Engineer: Which surface of the bacterial transcription elongation factor GreA does this 66-residue minibinder cover?

The target sequence is: MPRVPITKEGFERLKIELQRLQRDERPMVIRAIEEARSHGDISENAEYEAAKEKQAMIEGRIQDLCQKMGECEIVEPSDNDNGRAIFGSTVVVEDTETGEVTSYRLVGPYEADVQSGTISVVSPLGKALIGKEEGEEIRVQTPKGVRNIEVLEIRN

The starting binder is: GDDEYLTPEEREEVAEILKEYIEQIAKEYGEDLADRLRREAKIFMAPIETRKEAKRILRQFENYLV

The predicted pose of the binder on its target:
């Protein structure tokens, strides 16, 4: 079973979310179920079923996070990059067709958030950027289309 | 804003977008991951009440497609 890479910060965020679910969400839904059962009318039955469904969701999310955290290996930044993009690098790219300049940090799949400026090393774009040098032009086939980009800067 | 509740039509739309994302993920990553994500989508969609929650779920799956 291959280990999934993650930053130290990313792993800590998963841990915080797991703790939030265990300490806040789980007790809250248990209380909601108990309150729903204390009523004796038809609306209570619908309320009870909704609370039970939410309980199942919360327990499923907890199990999912536990599994993901068990799969992870924290990868520390390496000094052996030779000026190339590696796990944890920040890469500034230009879309050569639109001129748009975007900065991405290369991280693990369980922590990536494009809106926050991170992408997974296993995504199409992330795979294409690993190992690249400043000045390289690359063509990336993604499910959303072809992107033509130039690597402007790599920050290790 | 972010506190606005989803209409039934918006909930359907989010579910269809997730389905499309998962189909694209299946093509790029294979059916094993897609099946896992279909199960996760069921778990995530059950509690979604607000537009903020819907945006977060869509982003989570979209991250695979960049």
């Amino acid at each position: 079973m291959p280990r999934v890479p993650i930053t130290k910060e990313g792993f800590e965020r998963l841990k915080i979310e797991l703790q939030r679910l265990q300490r806040d969400e789980r007790p809250m839904v248990i209380r909601a179920i108990e309150e729903a059962r204390s009523h004796g009318d038809i609306s209570e039955n619908a309320e009870y079923e909704a609370a039970k469904e939410k309980q199942a969701m919360i327990e499923g999310r907890i199990q999912d996070l536990c599994q993901k955290m068990g799969e992870c290996e924290i990868v520390e930044p390496s000094d052996n990059d030779n000026g190339r993009a590696i796990f944890g690098s920040t890469v500034v790219v230009e879309d050569t067709e639109t001129g748009e300049v975007t900065s991405y940090r290369l991280v693990g799949p369980y922590e990536a958030d494009v809106q926050s400026g991170t992408i997974s090393v296993v995504s199409p774009l992330g795979k294409a950027l690993i190992g690249k040098e400043e000045g390289e032009e690359i063509r990336v086939q993604t499910p959303k289309g072809v992107r033509n980009i130039e690597v402007l800067e790599i920050r290790n | 804003g972010d506190d606005e509740y989803l209409t039934p039509e918006e909930r359907e739309e989010v579910a269809e977008i997730l389905k499309e994302y998962i189909e694209q993920i299946a093509k790029e990553y294979g059916e094993d991951l897609a099946d896992r994500l279909r199960r996760e989508a069921k778990i995530f969609m059950a509690p979604i009440e607000t537009r903020k929650e819907a945006k977060r779920i869509l982003r989570q799956f979209e991250n695979y497609l960049v």

Analyst: It covers one face of a target helix, where charged and nonpolar side chains mix, and a neighbouring patch rich in loops. Nothing here is measured: all structures and effects on binding are a model's predictions.

Engineer: Call the best design so far the parent. How does replacing binder Tyr5 to Glu and Phe44 to Leu compare with the start? Tyr5, in a loop, has no steady target contact; Phe44, in helix 2, rests against target Arg61.

Analyst: It probably outperforms the start, and becomes the parent. Neither new residue has a steady contact, but binder Ile43 gains target Arg61, and binder Ala46 takes over from Pro47 against target Met57. Helix 2 may settle differently, though neither replacement can be credited alone.

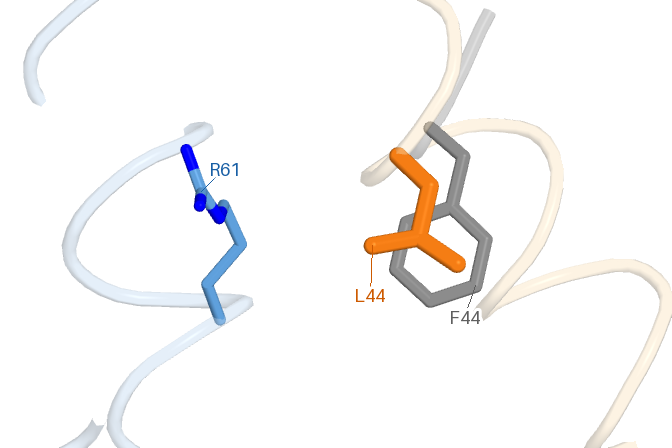
Binder Phe44 to Leu near target Arg61, with the old side chain gray, the new one orange and the target blue. Each close-up shows one of several predicted models, with close polar atoms joined by dashes; the text goes by what most predictions agree on, which may be fewer bonds.

Engineer: Does binder Pro47 to Leu favour or disfavour binding? This helix 2 proline only grazes target Arg61.

Analyst: It strongly favours predicted binding and is carried forward. Leu47 lies against target Lys54, Met57 and Arg61. Binder Ile43 gains target Met57 and binder Leu44 gains target Arg61, while binder Glu62 leaves target Lys144. Leucine probably covers the nonpolar parts of those long side chains, and removing proline may steady the helix.

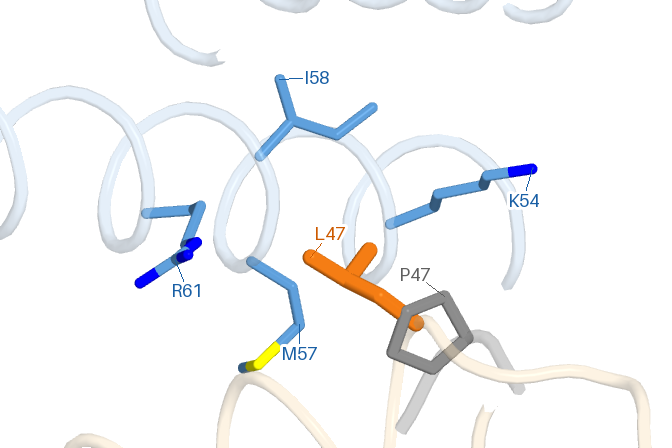
Binder Pro47 to Leu with target Lys54, Met57, Ile58 and Arg61.

Engineer: Rate binder Arg59 to Asn with Leu65 to Phe, both in helix 3. Arg59 forms a salt bridge with target Asp113 and a hydrogen bond to target Gln115; Leu65 touches target Pro143.

Analyst: The pair hurts predicted binding badly, so the parent stays. Asn59 still touches target Gln115 but makes neither polar link, and Phe65 stays on target Pro143. The lost charge pair is a plausible cause, but the bulkier ring may contribute.

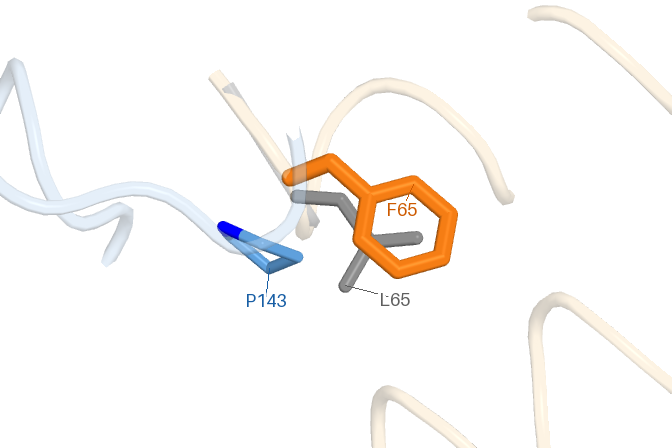
Binder Leu65 to Phe beside target Pro143.

Engineer: Does binder Glu40 to Gln compromise recognition? From helix 2, the glutamate forms salt bridges with target Arg61 and Lys68.

Analyst: Yes, modelled recognition is severely compromised. Gln40 keeps only a hydrogen bond to target Lys68. Glutamine is nearly the same size but neutral, which suggests that the negative charge is what matters here.

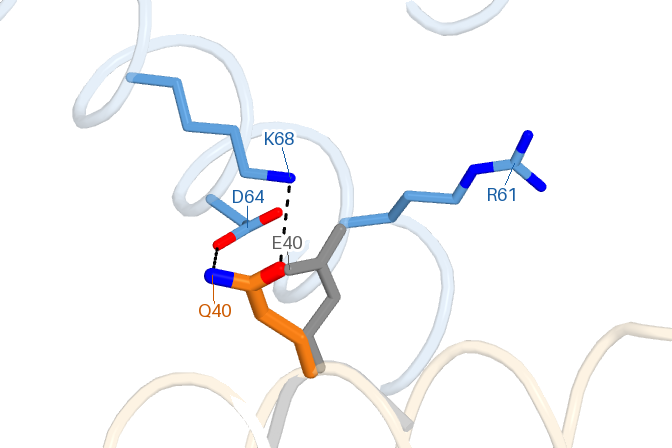
Binder Glu40 to Gln with target Arg61, Asp64 and Lys68.

Engineer: Is binding impaired by Arg36 to Tyr with Ile43 to Gly, in binder helix 2? Arg36 pairs with target Glu71 and hydrogen-bonds to target Tyr110; Ile43 covers target Met57, Gly60 and Arg61.

Analyst: Yes, predicted binding is greatly impaired. The binder has no reliable placement, so new contacts cannot be read. Losing a salt bridge, removing nonpolar cover and loosening the helix with glycine could all contribute.

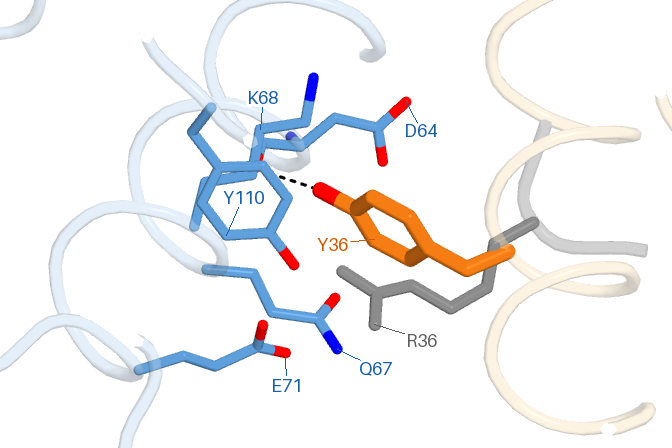
Binder Arg36 to Tyr with target Asp64, Gln67, Lys68, Glu71 and Tyr110.

Engineer: Evaluate binder Ile43 to Tyr against the parent, where isoleucine sits over target Met57, Gly60 and Arg61.

Analyst: It probably matches the parent, and is not kept. Tyr43 holds those contacts and adds target Asp64, while binder Lys42 replaces Leu47 against target Met57. Target Gly60 has no side chain, which may leave room for a ring, with gains and losses cancelling.

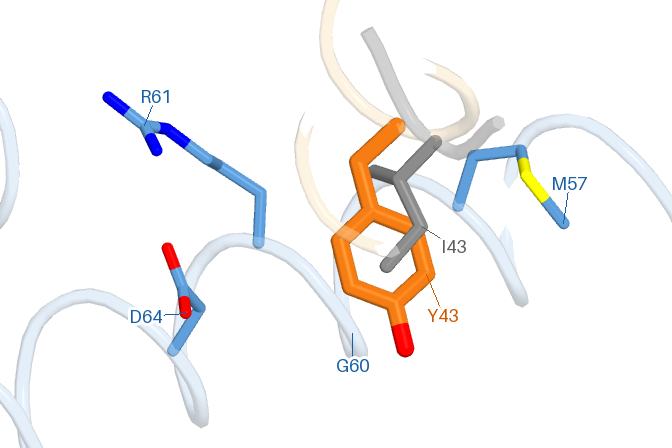
Binder Ile43 to Tyr with target Met57, Gly60, Arg61 and Asp64.

Engineer: Do Gln24 to Leu and Glu28 to Ala, in binder helix 1, favour or disfavour binding? Gln24 brushes target Pro143, and Glu28 leans on target Pro124.

Analyst: Together they are predicted to do neither. Leu24 settles against target Pro143, which Ala28 only skims, and binder Tyr29 loses its hydrogen bond to the backbone of target Val122. It looks like an even trade, and the parent stands.

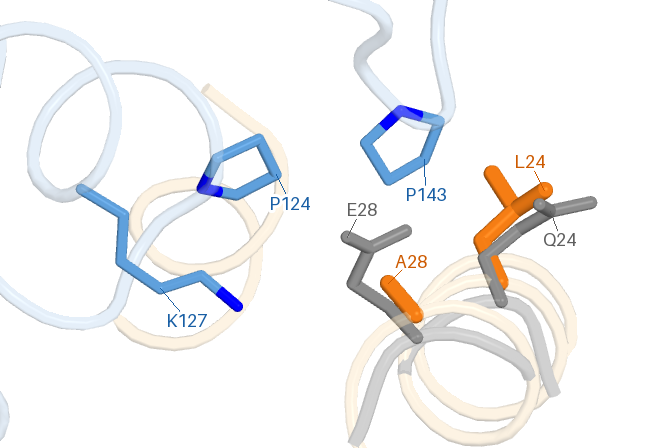
Binder Gln24 to Leu and Glu28 to Ala with target Pro124, Lys127 and Pro143.

Engineer: Binder Tyr64 to Val with Val66 to Ala: helps, hurts or neutral? Tyr64, in helix 3, lightly touches target Pro109, Tyr110, Ser123 and Pro124. The terminal Val66 nestles against target Val114 and Ile119, with a backbone hydrogen bond to target Leu125.

Analyst: It hurts greatly in the prediction, leaving the binder's position uncertain. Both side chains shrink, so the end of the chain may no longer fill its nonpolar seat. Their separate effects are unknown.

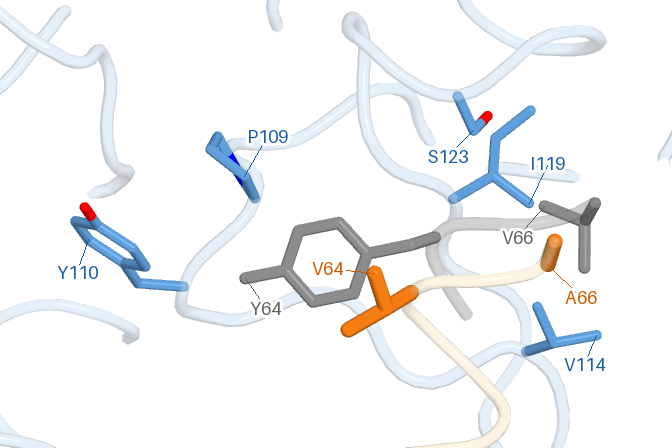
Binder Tyr64 to Val and Val66 to Ala with target Pro109, Tyr110, Val114, Ile119 and Ser123.

Engineer: Does Tyr29 to Met in the binder compromise recognition? This helix 1 tyrosine lies against target Val122 and hydrogen-bonds to its backbone.

Analyst: Yes, recognition is expected to suffer. Met29 still touches target Val122 but has no hydroxyl to make the hydrogen bond, the likely cost. A new salt bridge from binder Glu49 to target Lys54 apparently does not compensate.

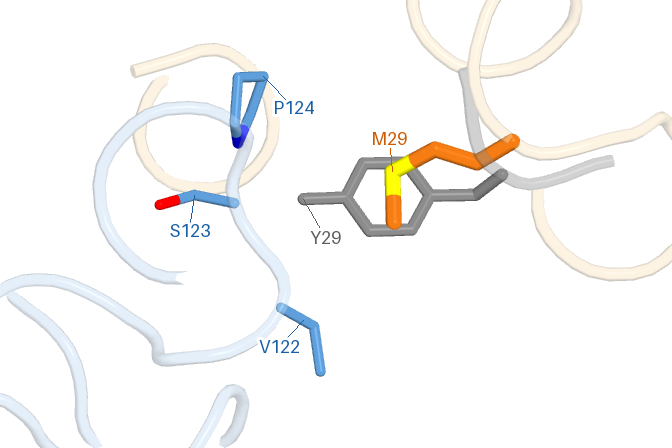
Binder Tyr29 to Met with target Val122, Ser123 and Pro124.

Engineer: Is binding impaired by binder Glu40 to Tyr? The parent's glutamate bridges target Arg61 and Lys68.

Analyst: Yes, computed binding is heavily impaired, and no dependable arrangement of the complex emerges. Like glutamine, tyrosine lacks the charge that seems to suit this spot, and its bulk may add to the problem.

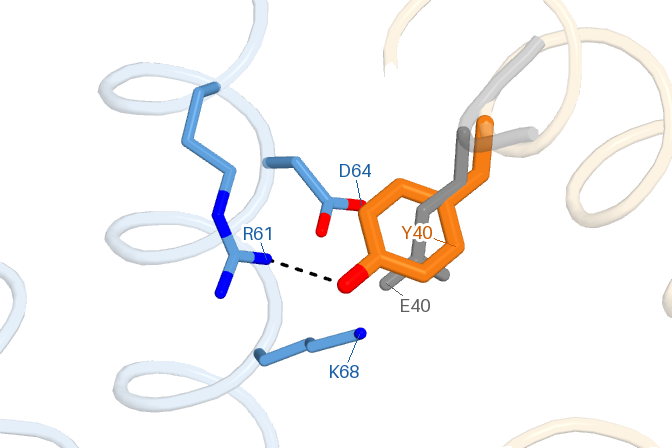
Binder Glu40 to Tyr with target Arg61, Asp64 and Lys68.

Engineer: How does binder Arg36 to Leu compare with the parent, whose arginine links to target Glu71 and Tyr110?

Analyst: It probably underperforms the parent. Leu36 lies against target Gln67 and Lys68 instead. Binder Tyr29 gains a hydrogen bond to the backbone of target Ser123, and binder Glu62 reaches target Lys144, but these seem not to repay arginine's salt bridge and hydrogen bond.

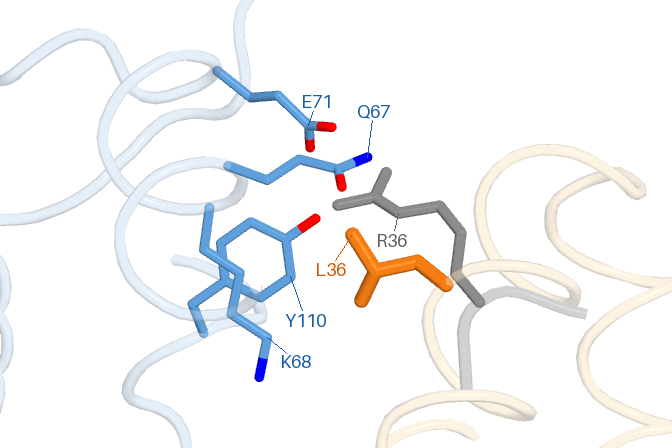
Binder Arg36 to Leu with target Gln67, Lys68, Glu71 and Tyr110.

Engineer: Comment on binder Leu65 to Gly. The leucine ends helix 3 and rests on target Pro143.

Analyst: It strongly disfavours predicted binding, and the binder cannot be placed with confidence. Glycine offers nothing to cover the proline ring, and its flexibility may fray the helix end.

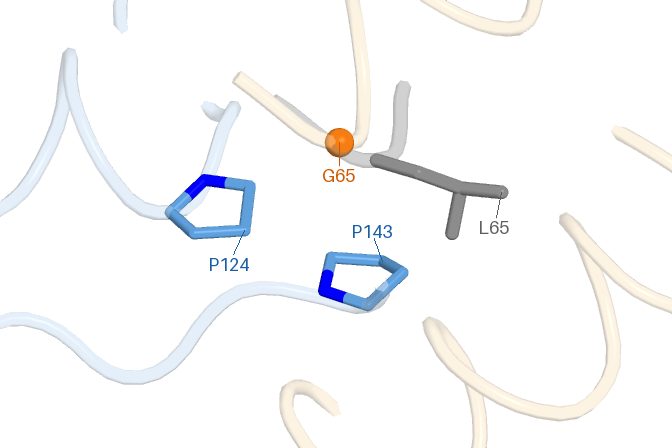
Binder Leu65 to Gly with target Pro124 and Pro143.

Engineer: How do you rate binder Arg56 to Gln? This helix 3 arginine makes no lasting target contact.

Analyst: Neutral, by prediction, so the parent is unchanged. Gln56 makes no lasting contact either, which probably explains why its charge matters little.

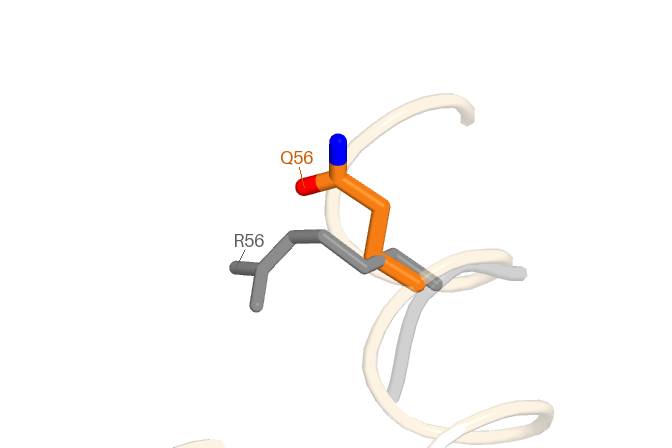
Binder Arg56 to Gln, with no target residue close enough to draw.

Engineer: Does binder Gln60 to Glu compromise recognition? The glutamine, in helix 3, just reaches target Lys68.

Analyst: No, modelled recognition is about the same, and the replacement is not kept. Glu60 does form a salt bridge with target Lys68. That lysine already pairs with binder Glu40, so another acid may add little beyond the cost of shedding its water.

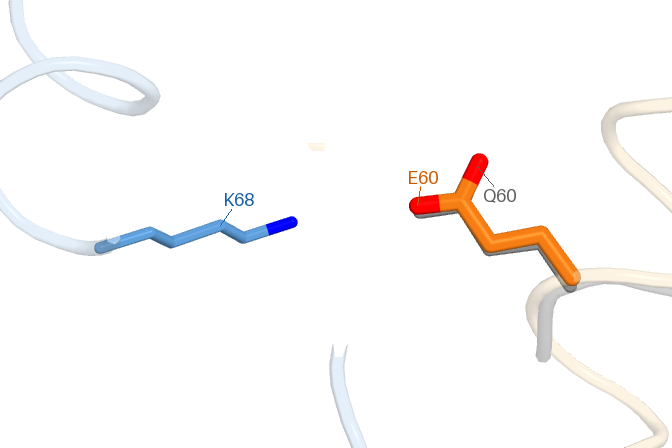
Binder Gln60 to Glu beside target Lys68.

Engineer: Is binding impaired by binder Asn63 to Ala? From helix 3, the asparagine hydrogen-bonds to the backbone of target Ala112 and Val114 and touches target Asp113.

Analyst: Not at all; predicted binding is enhanced, and this design becomes the parent. Ala63 simply sits against target Ala112, so the contacts do not explain the gain. Perhaps alanine's preference for helices, or its easier fit, outweighs the lost bonds.

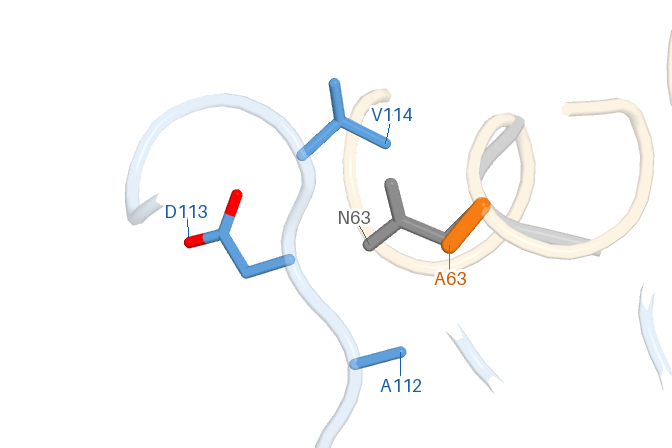
Binder Asn63 to Ala with target Ala112, Asp113 and Val114.

Engineer: Evaluate binder Ile43 to Tyr on this new parent. The isoleucine still covers target Met57, Gly60 and Arg61.

Analyst: It probably matches the parent again, so isoleucine stays. Tyr43 adds target Asp64, but binder Arg39 loses its links to target Gln63 and Asp64, and binder Glu40 nears that aspartate's like charge. Binder Lys42 again replaces Leu47 on target Met57. The extra cover seems offset by disturbed neighbours.

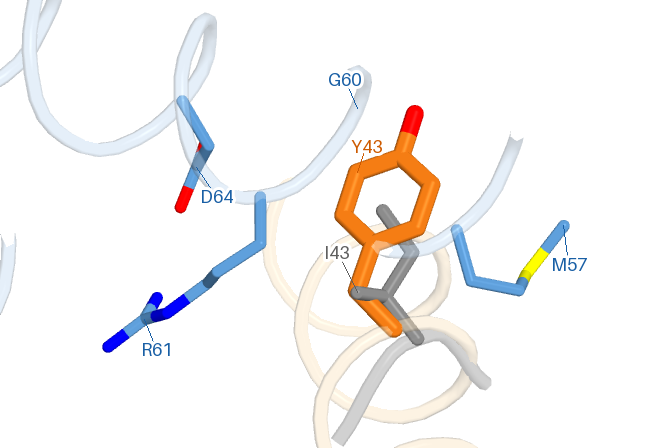
Binder Ile43 to Tyr with target Met57, Gly60, Arg61 and Asp64.

Engineer: Does binder Leu47 to Phe favour or disfavour binding? In this parent, the leucine contacts target Met57, Ile58 and Arg61.

Analyst: It sharply disfavours computed binding. Phe47 touches the same residues, but binder Arg39 loses target Gln63 and Asp64, and binder Glu40 approaches that aspartate. Those shifts also accompany the neutral Ile43 to Tyr, so they cannot fully explain this. The rigid ring may just fit poorly.

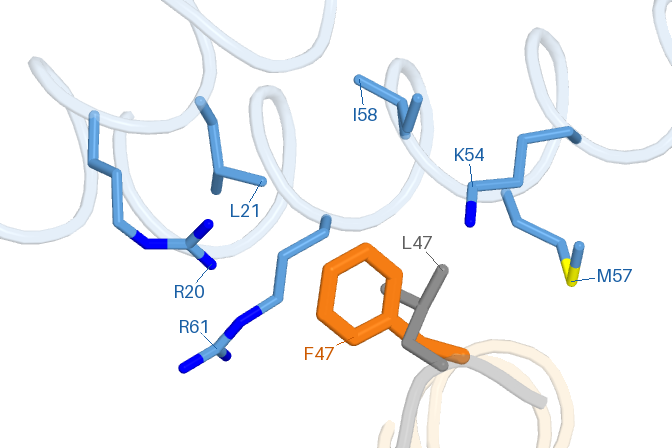
Binder Leu47 to Phe with target residues including Lys54, Met57, Ile58 and Arg61.

Engineer: Rate binder Glu40 to Tyr with Ala63 to Leu. Glu40 pairs with target Arg61 and Lys68, and Ala63 touches target Ala112.

Analyst: The pair is predicted to hurt greatly, with no trustworthy placement of the binder. Glu40 to Tyr is similarly damaging alone on the earlier parent, so it may suffice here; leucine's own effect is unresolved.

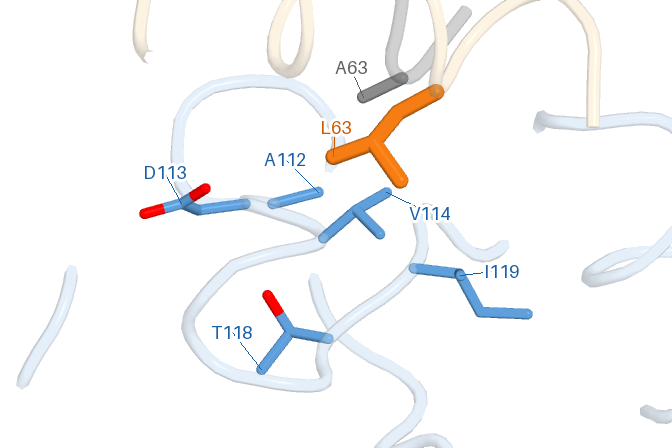
Binder Ala63 to Leu with target Ala112, Asp113, Val114, Thr118 and Ile119.

Engineer: Which design ranks highest overall?

Analyst: The one carrying Tyr5 to Glu, Phe44 to Leu, Pro47 to Leu and Asn63 to Ala. It is predicted to bind far better than the start, with a confidently modelled interface.

Its sequence is: GDDEELTPEEREEVAEILKEYIEQIAKEYGEDLADRLRREAKILMALIETRKEAKRILRQFEAYLV

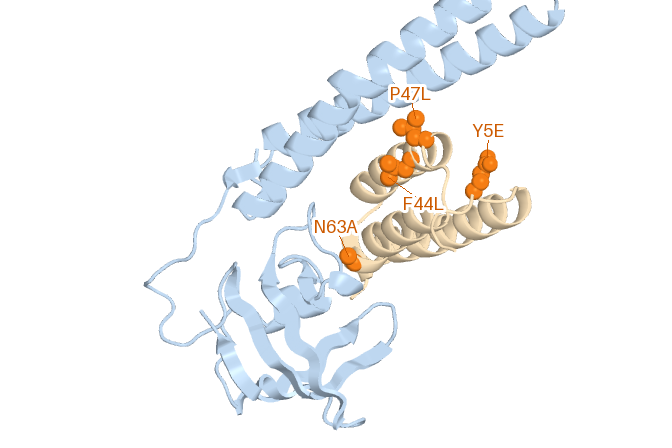
The whole final complex, with the target pale blue, the binder pale orange and side chains that differ from the start as orange spheres.

Engineer: What does this target want from a binder?

Analyst: Along binder helix 2, the predictions favour matched charges beside a nonpolar patch: an acid at 40 for target Arg61 and Lys68, arginine at 36 for target Glu71 and Tyr110, and leucine at 47 against target Met57, Ile58 and Arg61. Binder position 43 accepts isoleucine or tyrosine.

On the loop-rich patch, they favour binder Tyr29 at target Val122, alanine over asparagine at binder position 63, and binder Leu65 on target Pro143. Binder Arg59, Tyr64 and Val66 look worth keeping, though that evidence comes only from paired replacements.

In the binder, they argue against neutralising Glu40, putting proline or phenylalanine at 47, and trimming the nonpolar side chains at the chain's end. An added contact, such as the salt bridge from binder position 60, does not by itself promise stronger predicted binding.